Nanobody variants against ribosomal protein uL15

The binder covered a patch of uL15, a ribosomal protein from Enterobacteriaceae, formed by an alanine-rich helix and the loops beside it. The patch offered small nonpolar side chains, exposed backbone, a leucine and two glutamates.

Target sequence: FKSLTLKYNAEITLSDLQGLAGEEIDVSTLKAVGLVPQLAKSVKVILSGAIERKVTLKGVNATKGAKAAIEAAGGSVA

Starting nanobody (VHH) sequence: QVQLQESGGGLVQAGGSLRLSCAASGTISSDYTAGWYRQAPGKQREWVAGITIRGRTHYADFVKGRFTISRDNAKNTVFLQMNSLKPEDTAVYYCNRLDARDYDDNAPWGKGTQVTVSS

Computed backbone of the complex, before any changes:
Amino acid sequence: FKSLTLKYNAEITLSDLQGLAGEEIDVSTLKAVGLVPQLAKSVKVILSGAIERKVTLKGVNATKGAKAAIEAAGGSVA
Amino acid sequence: QVQLQESGGGLVQAGGSLRLSCAASGTISSDYTAGWYRQAPGKQREWVAGITIRGRTHYADFVKGRFTISRDNAKNTVFLQMNSLKPEDTAVYYCNRLDARDYDDNAPWGKGTQVTVSS
Repeated sequence: FKSLTLKYNAEITLSDLQGLAGEEIDVSTLKAVGLVPQLAKSVKVILSGAIERKVTLKGVNATKGAKAAIEAAGGSVA
Repeated sequence: QVQLQESGGGLVQAGGSLRLSCAASGTISSDYTAGWYRQAPGKQREWVAGITIRGRTHYADFVKGRFTISRDNAKNTVFLQMNSLKPEDTAVYYCNRLDARDYDDNAPWGKGTQVTVSS
């Protein structure tokens, strides 16, 4: 058994979101494209890189600054 | 450190216009995102408009073409032109700005500028 894996708490960047297809992004989408581990239980977007396109996060968290950048591009964090 | 000052609010009759300014000072970059938010008494702050690093603009659905965000990098200022104002637009308006070279996830909000729309 492996108890120390950080696979449960994944982080992705604004640039990661910029490169994805589709407007609505959830944990399943992120697992399907390989940005987060299959065991991930929480995902957080951090303030790194840039985003220019609209994304709507569903069940995906963001830091204060990442949320502001997502909103500036017309997106939202649900 | 970037410091922000909102201005341009005031009292206006319904149907009127105001132009809000968000002046930046301190260490600043030409590469930034910016946004306008508002908060009415007893309500949560809500996003109004945004402009991305490449200059693309976006608006909340309630804006319905009445507001325009813009920026003038020579003046280090972001604007919100508000037309066809309604009493429900009454709120304190805040700007924020995220400079690409000096991202600060803990940057504070400014004091805001009061907009009051009377019927």

All structures, and all calls on whether a change strengthened, weakened or preserved binding, came from computation rather than experiment. Numbering is sequential along each chain, with no antibody scheme, and residues belong to the binder unless labelled as the target's.

At the start, framework Y37 and W47 hydrogen-bonded to target E71. In CDR2, T52, I53 and R54 gathered around target E52, and H58 lay against target A73 and G74. In CDR3, L98, Y103 and D105 spanned target L47 and the nearby end of the helix. Each variant was compared with the parent sequence, the best design up to that point.

Variant 1. The binder carrying I51M and R54H, both in CDR2, was predicted to underperform the parent sequence. Position 51 only grazed target A72 either way. H54 still packed and hydrogen-bonded with target E52, but no longer through its backbone. Farther off, L98 lost target A69 and Y103 its bond to target G49, suggesting a small shift in seating.

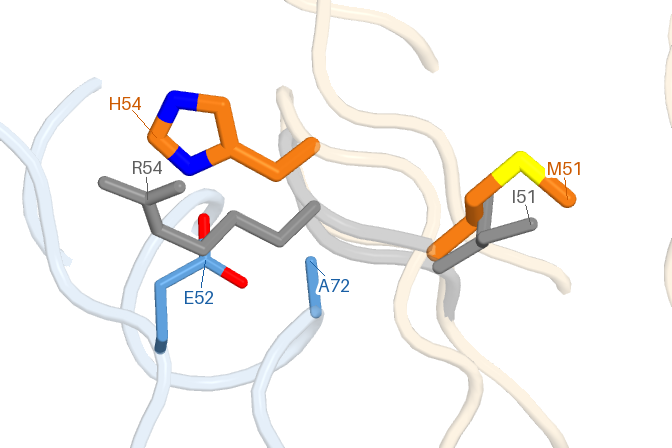
R54H and I51M near target E52 and A72, with old side chains gray, new ones orange and target residues blue. Here and below, any dashes link polar atoms that lie close in one sampled model; a bond that most other predictions lack is treated as absent in the text.

Variant 2. Predicted binding after I53S and H58Y was far worse than that of the parent sequence. I53 had bonded to target E52 through its backbone, while H58 had bonded to the backbone of target A73 and packed on target A73 and G74. No reliable pose emerged, and the two changes could not be separated.

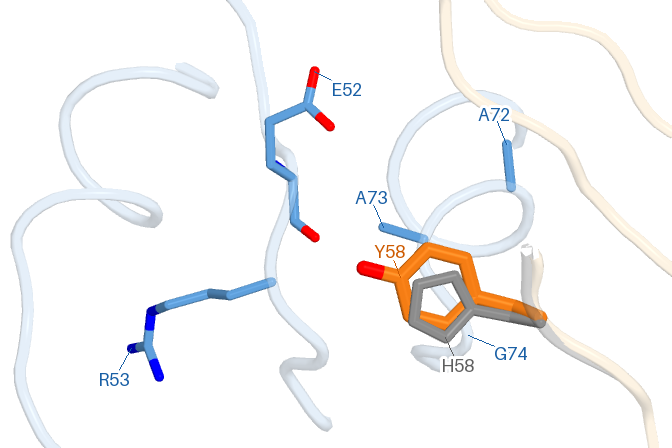
H58Y near target E52, A73 and G74, with the variant laid onto the earlier pose.

Variant 3. The R54Y and H58M variant was dropped, with far weaker predicted binding. Tyrosine removed a positive charge beside target E52, and methionine could not repeat histidine's hydrogen bond to target A73. Either might have mattered, but the complex was too uncertain to tell.

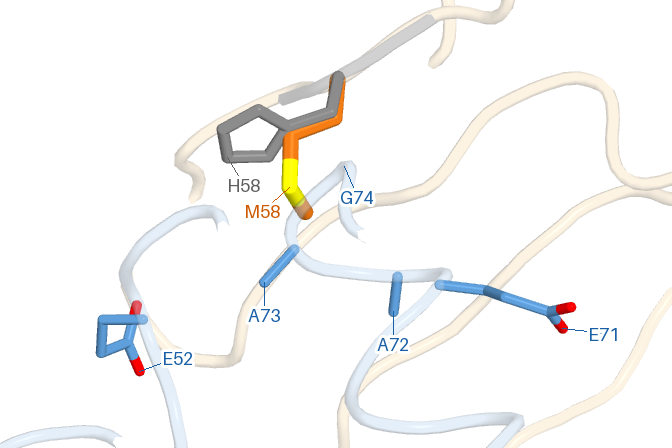
H58M near target E52, A73 and G74, with the variant laid onto the earlier pose.

Variant 4. For T52V with R54G, the computed verdict was an impaired binder, without a dependable pose. Both original residues had packed and bonded with target E52. Valine lacks threonine's hydroxyl and glycine has no side chain, so the glutamate probably lost support from two sides.

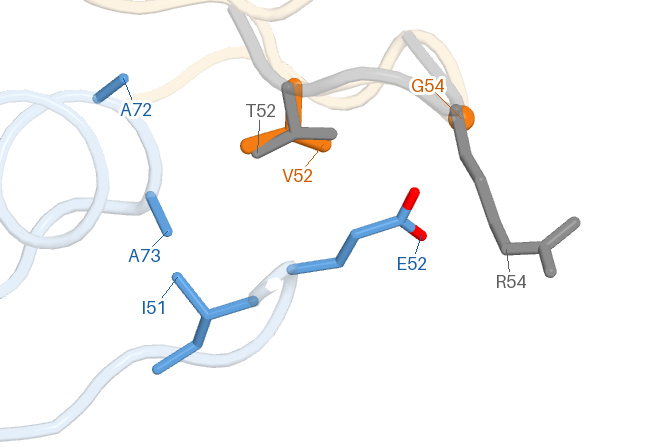
T52V and R54G near target E52 and A73.

Variant 5. Predicted binding with H58Y alone worsened sharply, and the binder could not be placed with confidence. This change was therefore enough to account for variant 2. In this parent sequence, the longer ring apparently could not substitute for histidine at target A73 and G74.

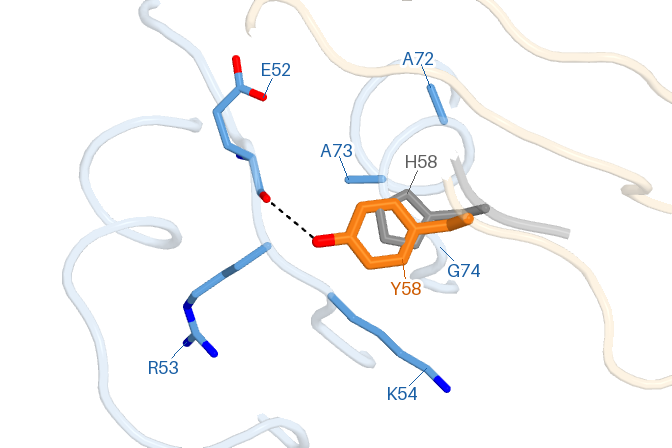
H58Y near target E52, A73 and G74.

Variant 6. Predicted affinity for R56S with Y103K was essentially unaltered, and the parent sequence stayed. Position 56 in CDR2 only skimmed target E52 before and after. K103 gave up tyrosine's packing on target L47 and its bond to target G49, and L98 lost target A68 and A69. These contacts seemed dispensable here.

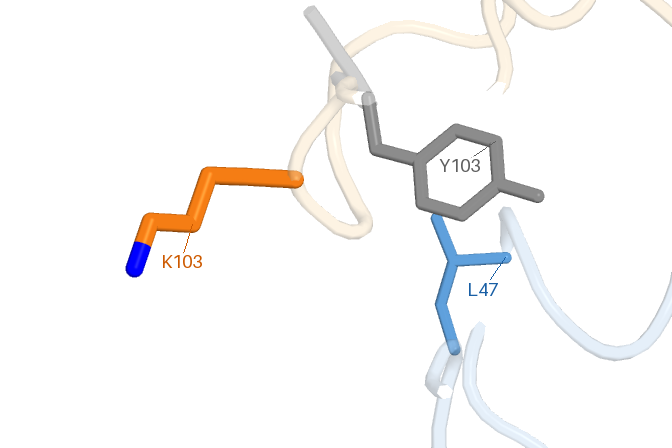
Y103K near target L47, with the old binder laid onto the new pose.

Variant 7. With T33S in CDR1 and H58R, the binder was predicted to fall far short of the parent sequence, and no trustworthy pose was found. T33 had hardly reached target A72, whereas H58 had been firmly engaged with target A73 and G74. The long, charged arginine was thus the likelier cause, though it was not tested alone.

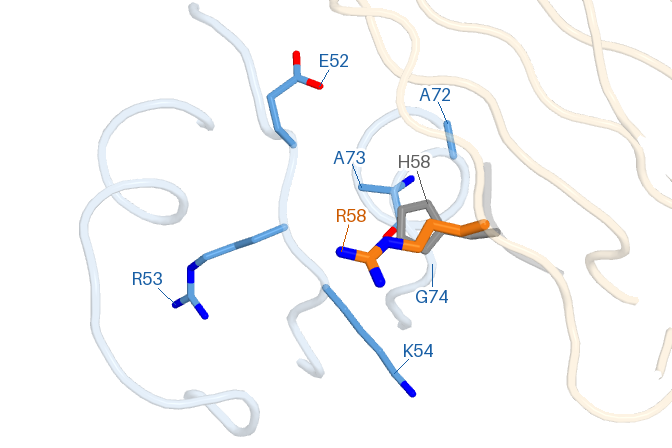
H58R near target E52, A73 and G74.

Variant 8. After R56S and D105S, modelled binding was worse and the pose uncertain. D105 had packed on target L47 and bonded to target T63 and the backbone of target G65. An acid suits the exposed backbone amides at the start of a helix, and serine is shorter and uncharged. Since R56S had been tolerated in variant 6, suspicion fell on D105S.

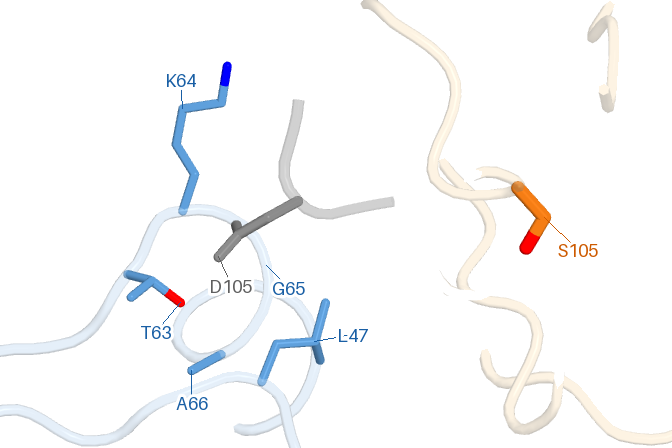
D105S near target L47, T63 and G65, with the variant laid onto the earlier pose.

Variant 9. The L98V and A107V variant was kept as the new parent sequence, with better predicted binding. V98 retained target L47 and G65 but lost target A68 and A69. V107 packed on target K64, where alanine had made no lasting contact. D105 gained packing on target T63 and K64, while Y103 let go of target L47 and G49. Redistributing bulk may have seated CDR3 better against the helix, though neither change was isolated.

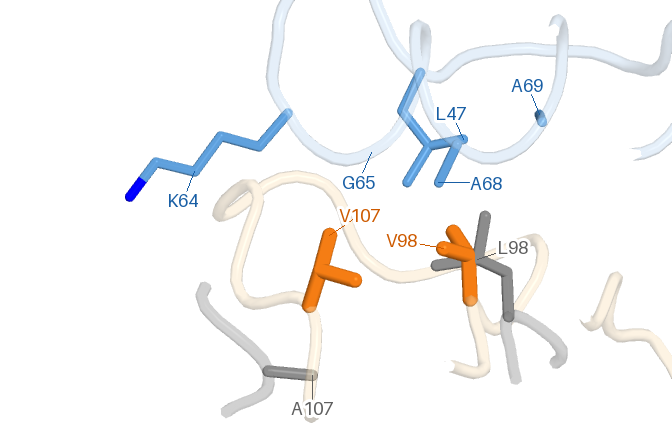
L98V and A107V near target L47, K64, G65, A68 and A69.

Variant 10. D105W was judged an impaired binder in the prediction. Aspartate had packed on target T63 and K64 and bonded to the backbone of target K64 and G65. Tryptophan only packed on target L47. As variant 8 had suggested, this site appeared to prefer a compact hydrogen-bond acceptor with a negative charge.

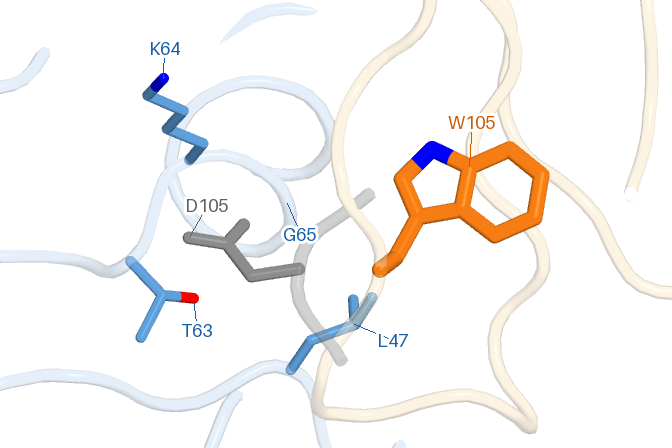
D105W near target L47, T63, K64 and G65.

Variant 11. Predicted binding with H58Y and A100Y improved, and both were carried forward. Y100 in CDR3 packed on target L14, L47, G49 and A69, where alanine had had no stable contact, and V98 gained target A68. Y58 kept the packing on target A73 and G74 but bonded to the backbone of target E52 instead of A73. H58Y had been very costly in variant 5, so the new aromatic packing or the earlier valines presumably made it tolerable.

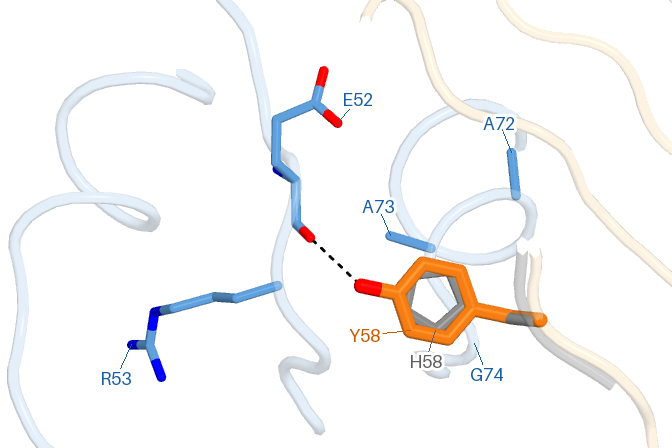
H58Y near target E52, A73 and G74.

Variant 12. Expected affinity for G50I with I51M, both in CDR2, was severely compromised. Both original residues had only brushed target A72, and the variant had no credible pose. A branched side chain in place of glycine may have crowded the helix, although I51M had also been part of the weaker variant 1.

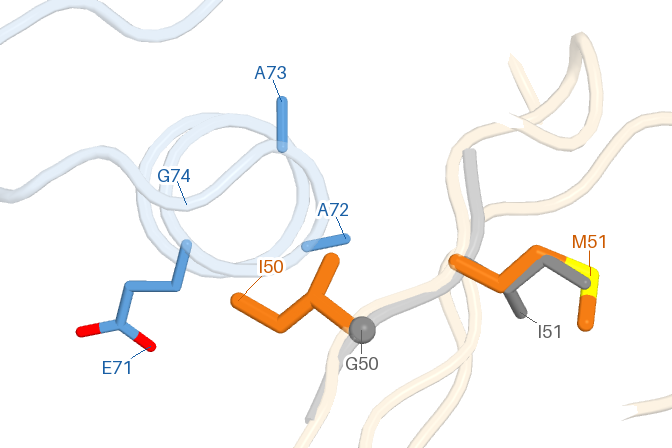
G50I and I51M near target A72, with the variant laid onto the earlier pose.

Variant 13. The binder carrying T33V was predicted to match the parent sequence, which was retained. Valine packed on target A69 and A72 as threonine by then did, so the hydroxyl seemed unnecessary. In CDR3, D104 picked up target L47 and T63, while D105 and Y100 shed some contacts.

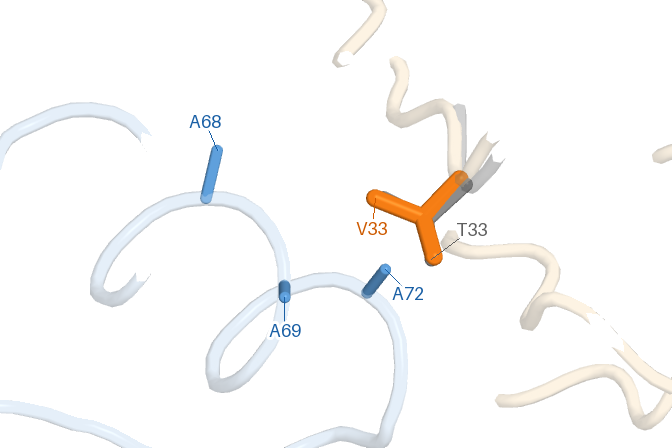
T33V near target A68, A69 and A72.

Variant 14. Computed binding after A34S in CDR1 and R56G was on par with the parent sequence, and neither was adopted. Position 34 stayed marginal to target A72. Glycine removed the packing and salt bridge that R56 had by then formed with target E52. Y58 gained a hydrogen bond to that glutamate, perhaps compensating, amid other small rearrangements.

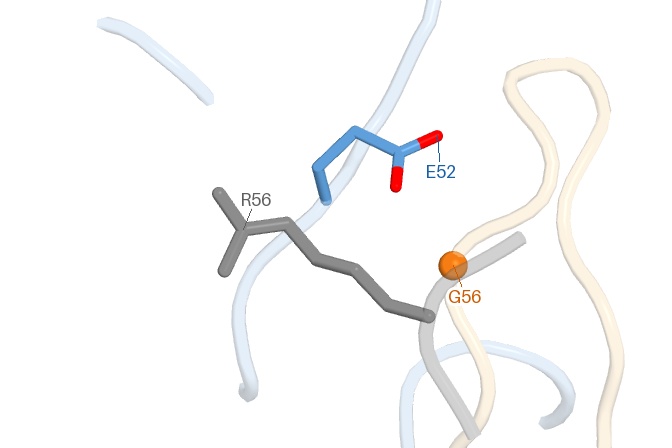
R56G near target E52.

Variant 15. The I53A variant was kept, with better predicted binding. Alanine preserved the backbone hydrogen bond to target E52, so the larger side chain had apparently been unnecessary. Y100 gained a bond to the backbone of target I51, and D105 lost packing on target T63. The local contacts did not explain the gain.

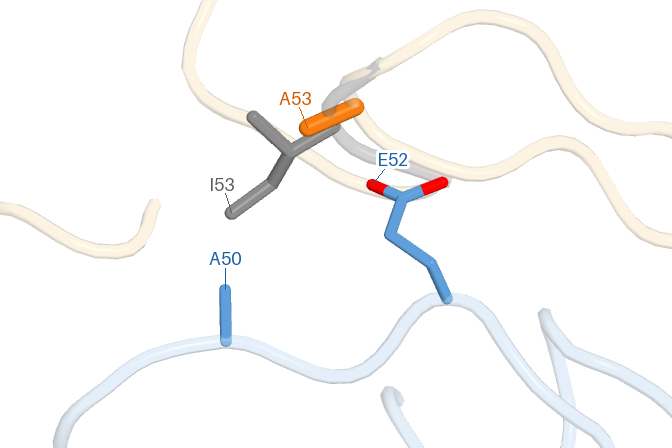
I53A near target A50 and E52.

Variant 16. For Y100F with D104I, the predicted verdict was a badly impaired binder. F100 kept most of the ring packing but lost target G49 and the bond to target I51. In this parent sequence, D104 bonded to target T63 and the backbone of target L47 and G65, whereas isoleucine merely grazed target L47. Removing polar groups at both sites probably contributed.

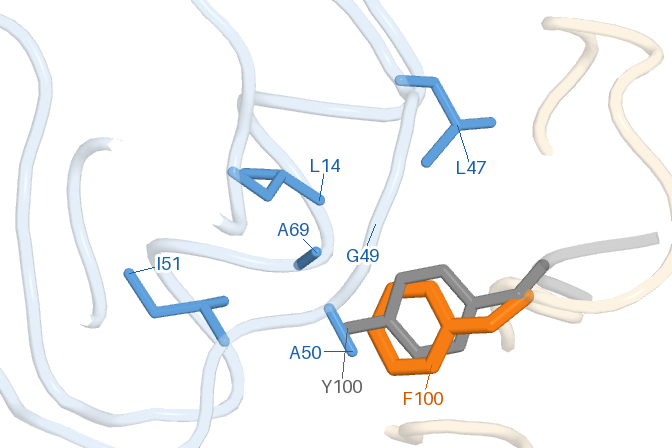
Y100F near target L14, L47, A50, I51 and A69.

Variant 17. Modelled binding with D99F and D105P in CDR3 worsened greatly, leaving no reliable pose. In this parent sequence, D99 and D105 only skimmed target L47 and K64 respectively, so lost contacts explained little. A bulky ring or a rigid proline may have reshaped the loop.

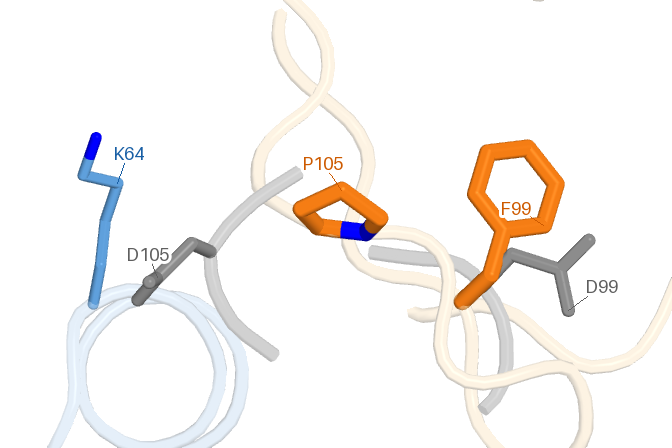
D105P and D99F near target K64, with the variant laid onto the earlier pose.

Variant 18. Predicted affinity for G50P with D104E was heavily compromised, and the complex was uncertain. Proline restricted the backbone at a glycine close to target A72. Glutamate kept the charge of D104 but lengthened its reach toward target T63 and G65. Either could have been responsible, and both replacements of G50 had now accompanied large losses.

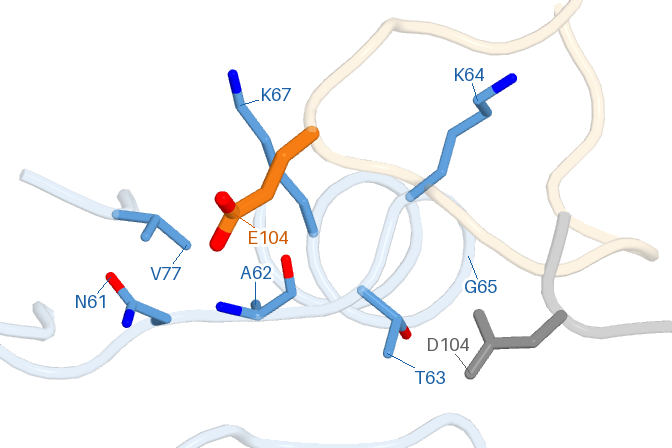
D104E near target T63, K64 and G65, with the variant laid onto the earlier pose.

Variant 19. The binder carrying T33S and D104S was predicted to outperform the parent sequence and replaced it. S33 loosened its hold on target A69 and A72, and S104 kept none of aspartate's contacts. V98 gained target A69, but Y100 lost target L14 and I51. These contacts did not explain the improvement, though they showed that the D104 bonds were not essential.

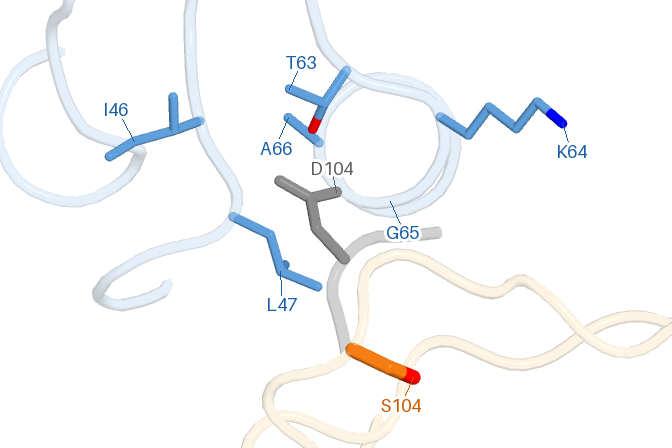
D104S near target L47, T63 and G65.

Variant 19 was the best design overall, carrying T33S, I53A, H58Y, L98V, A100Y, D104S and A107V. It was predicted to bind far better than the start, with a confidently modelled interface in which D105 bonded to target T63, K64 and G65.

Final sequence: QVQLQESGGGLVQAGGSLRLSCAASGTISSDYSAGWYRQAPGKQREWVAGITARGRTYYADFVKGRFTISRDNAKNTVFLQMNSLKPEDTAVYYCNRVDYRDYSDNVPWGKGTQVTVSS

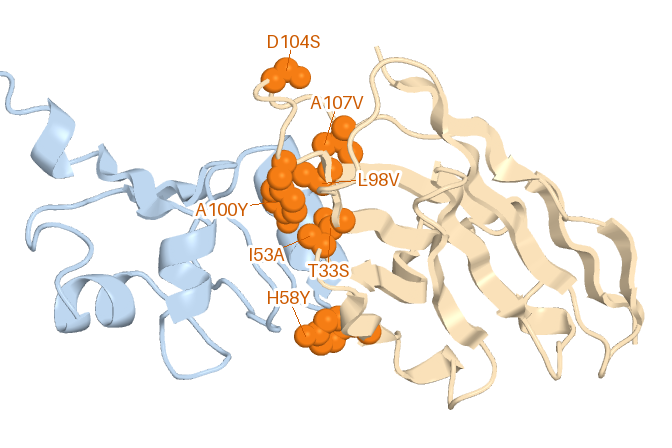
The final complex, with the target pale blue, the binder pale orange and side chains that differ from the start as orange spheres.

The predictions favored a binder that held the target's helix at both ends and packed along its nonpolar side. At one end, aspartate at 105 met target T63 and the exposed backbone. At the other, Y37 and W47, never varied, held target E71, while T52 and the backbone at 53 and 54 bonded to target E52. Between them, the favored set was valine at 98 and 107 and tyrosine at 100, covering target L47, A50, K64, A68 and A69. Small residues suited 33, 53 and 104, and the side chains at 56 and 103 appeared to matter little. Tyrosine at 58 was tolerated only alongside the remodelled CDR3.

The predictions argued against tryptophan at 105 and against changing H58 in the starting background. Less certainly, because the changes came in pairs, they also disfavored replacing G50, I51, T52 or R54, placing serine or proline at 105, and putting larger residues at 104.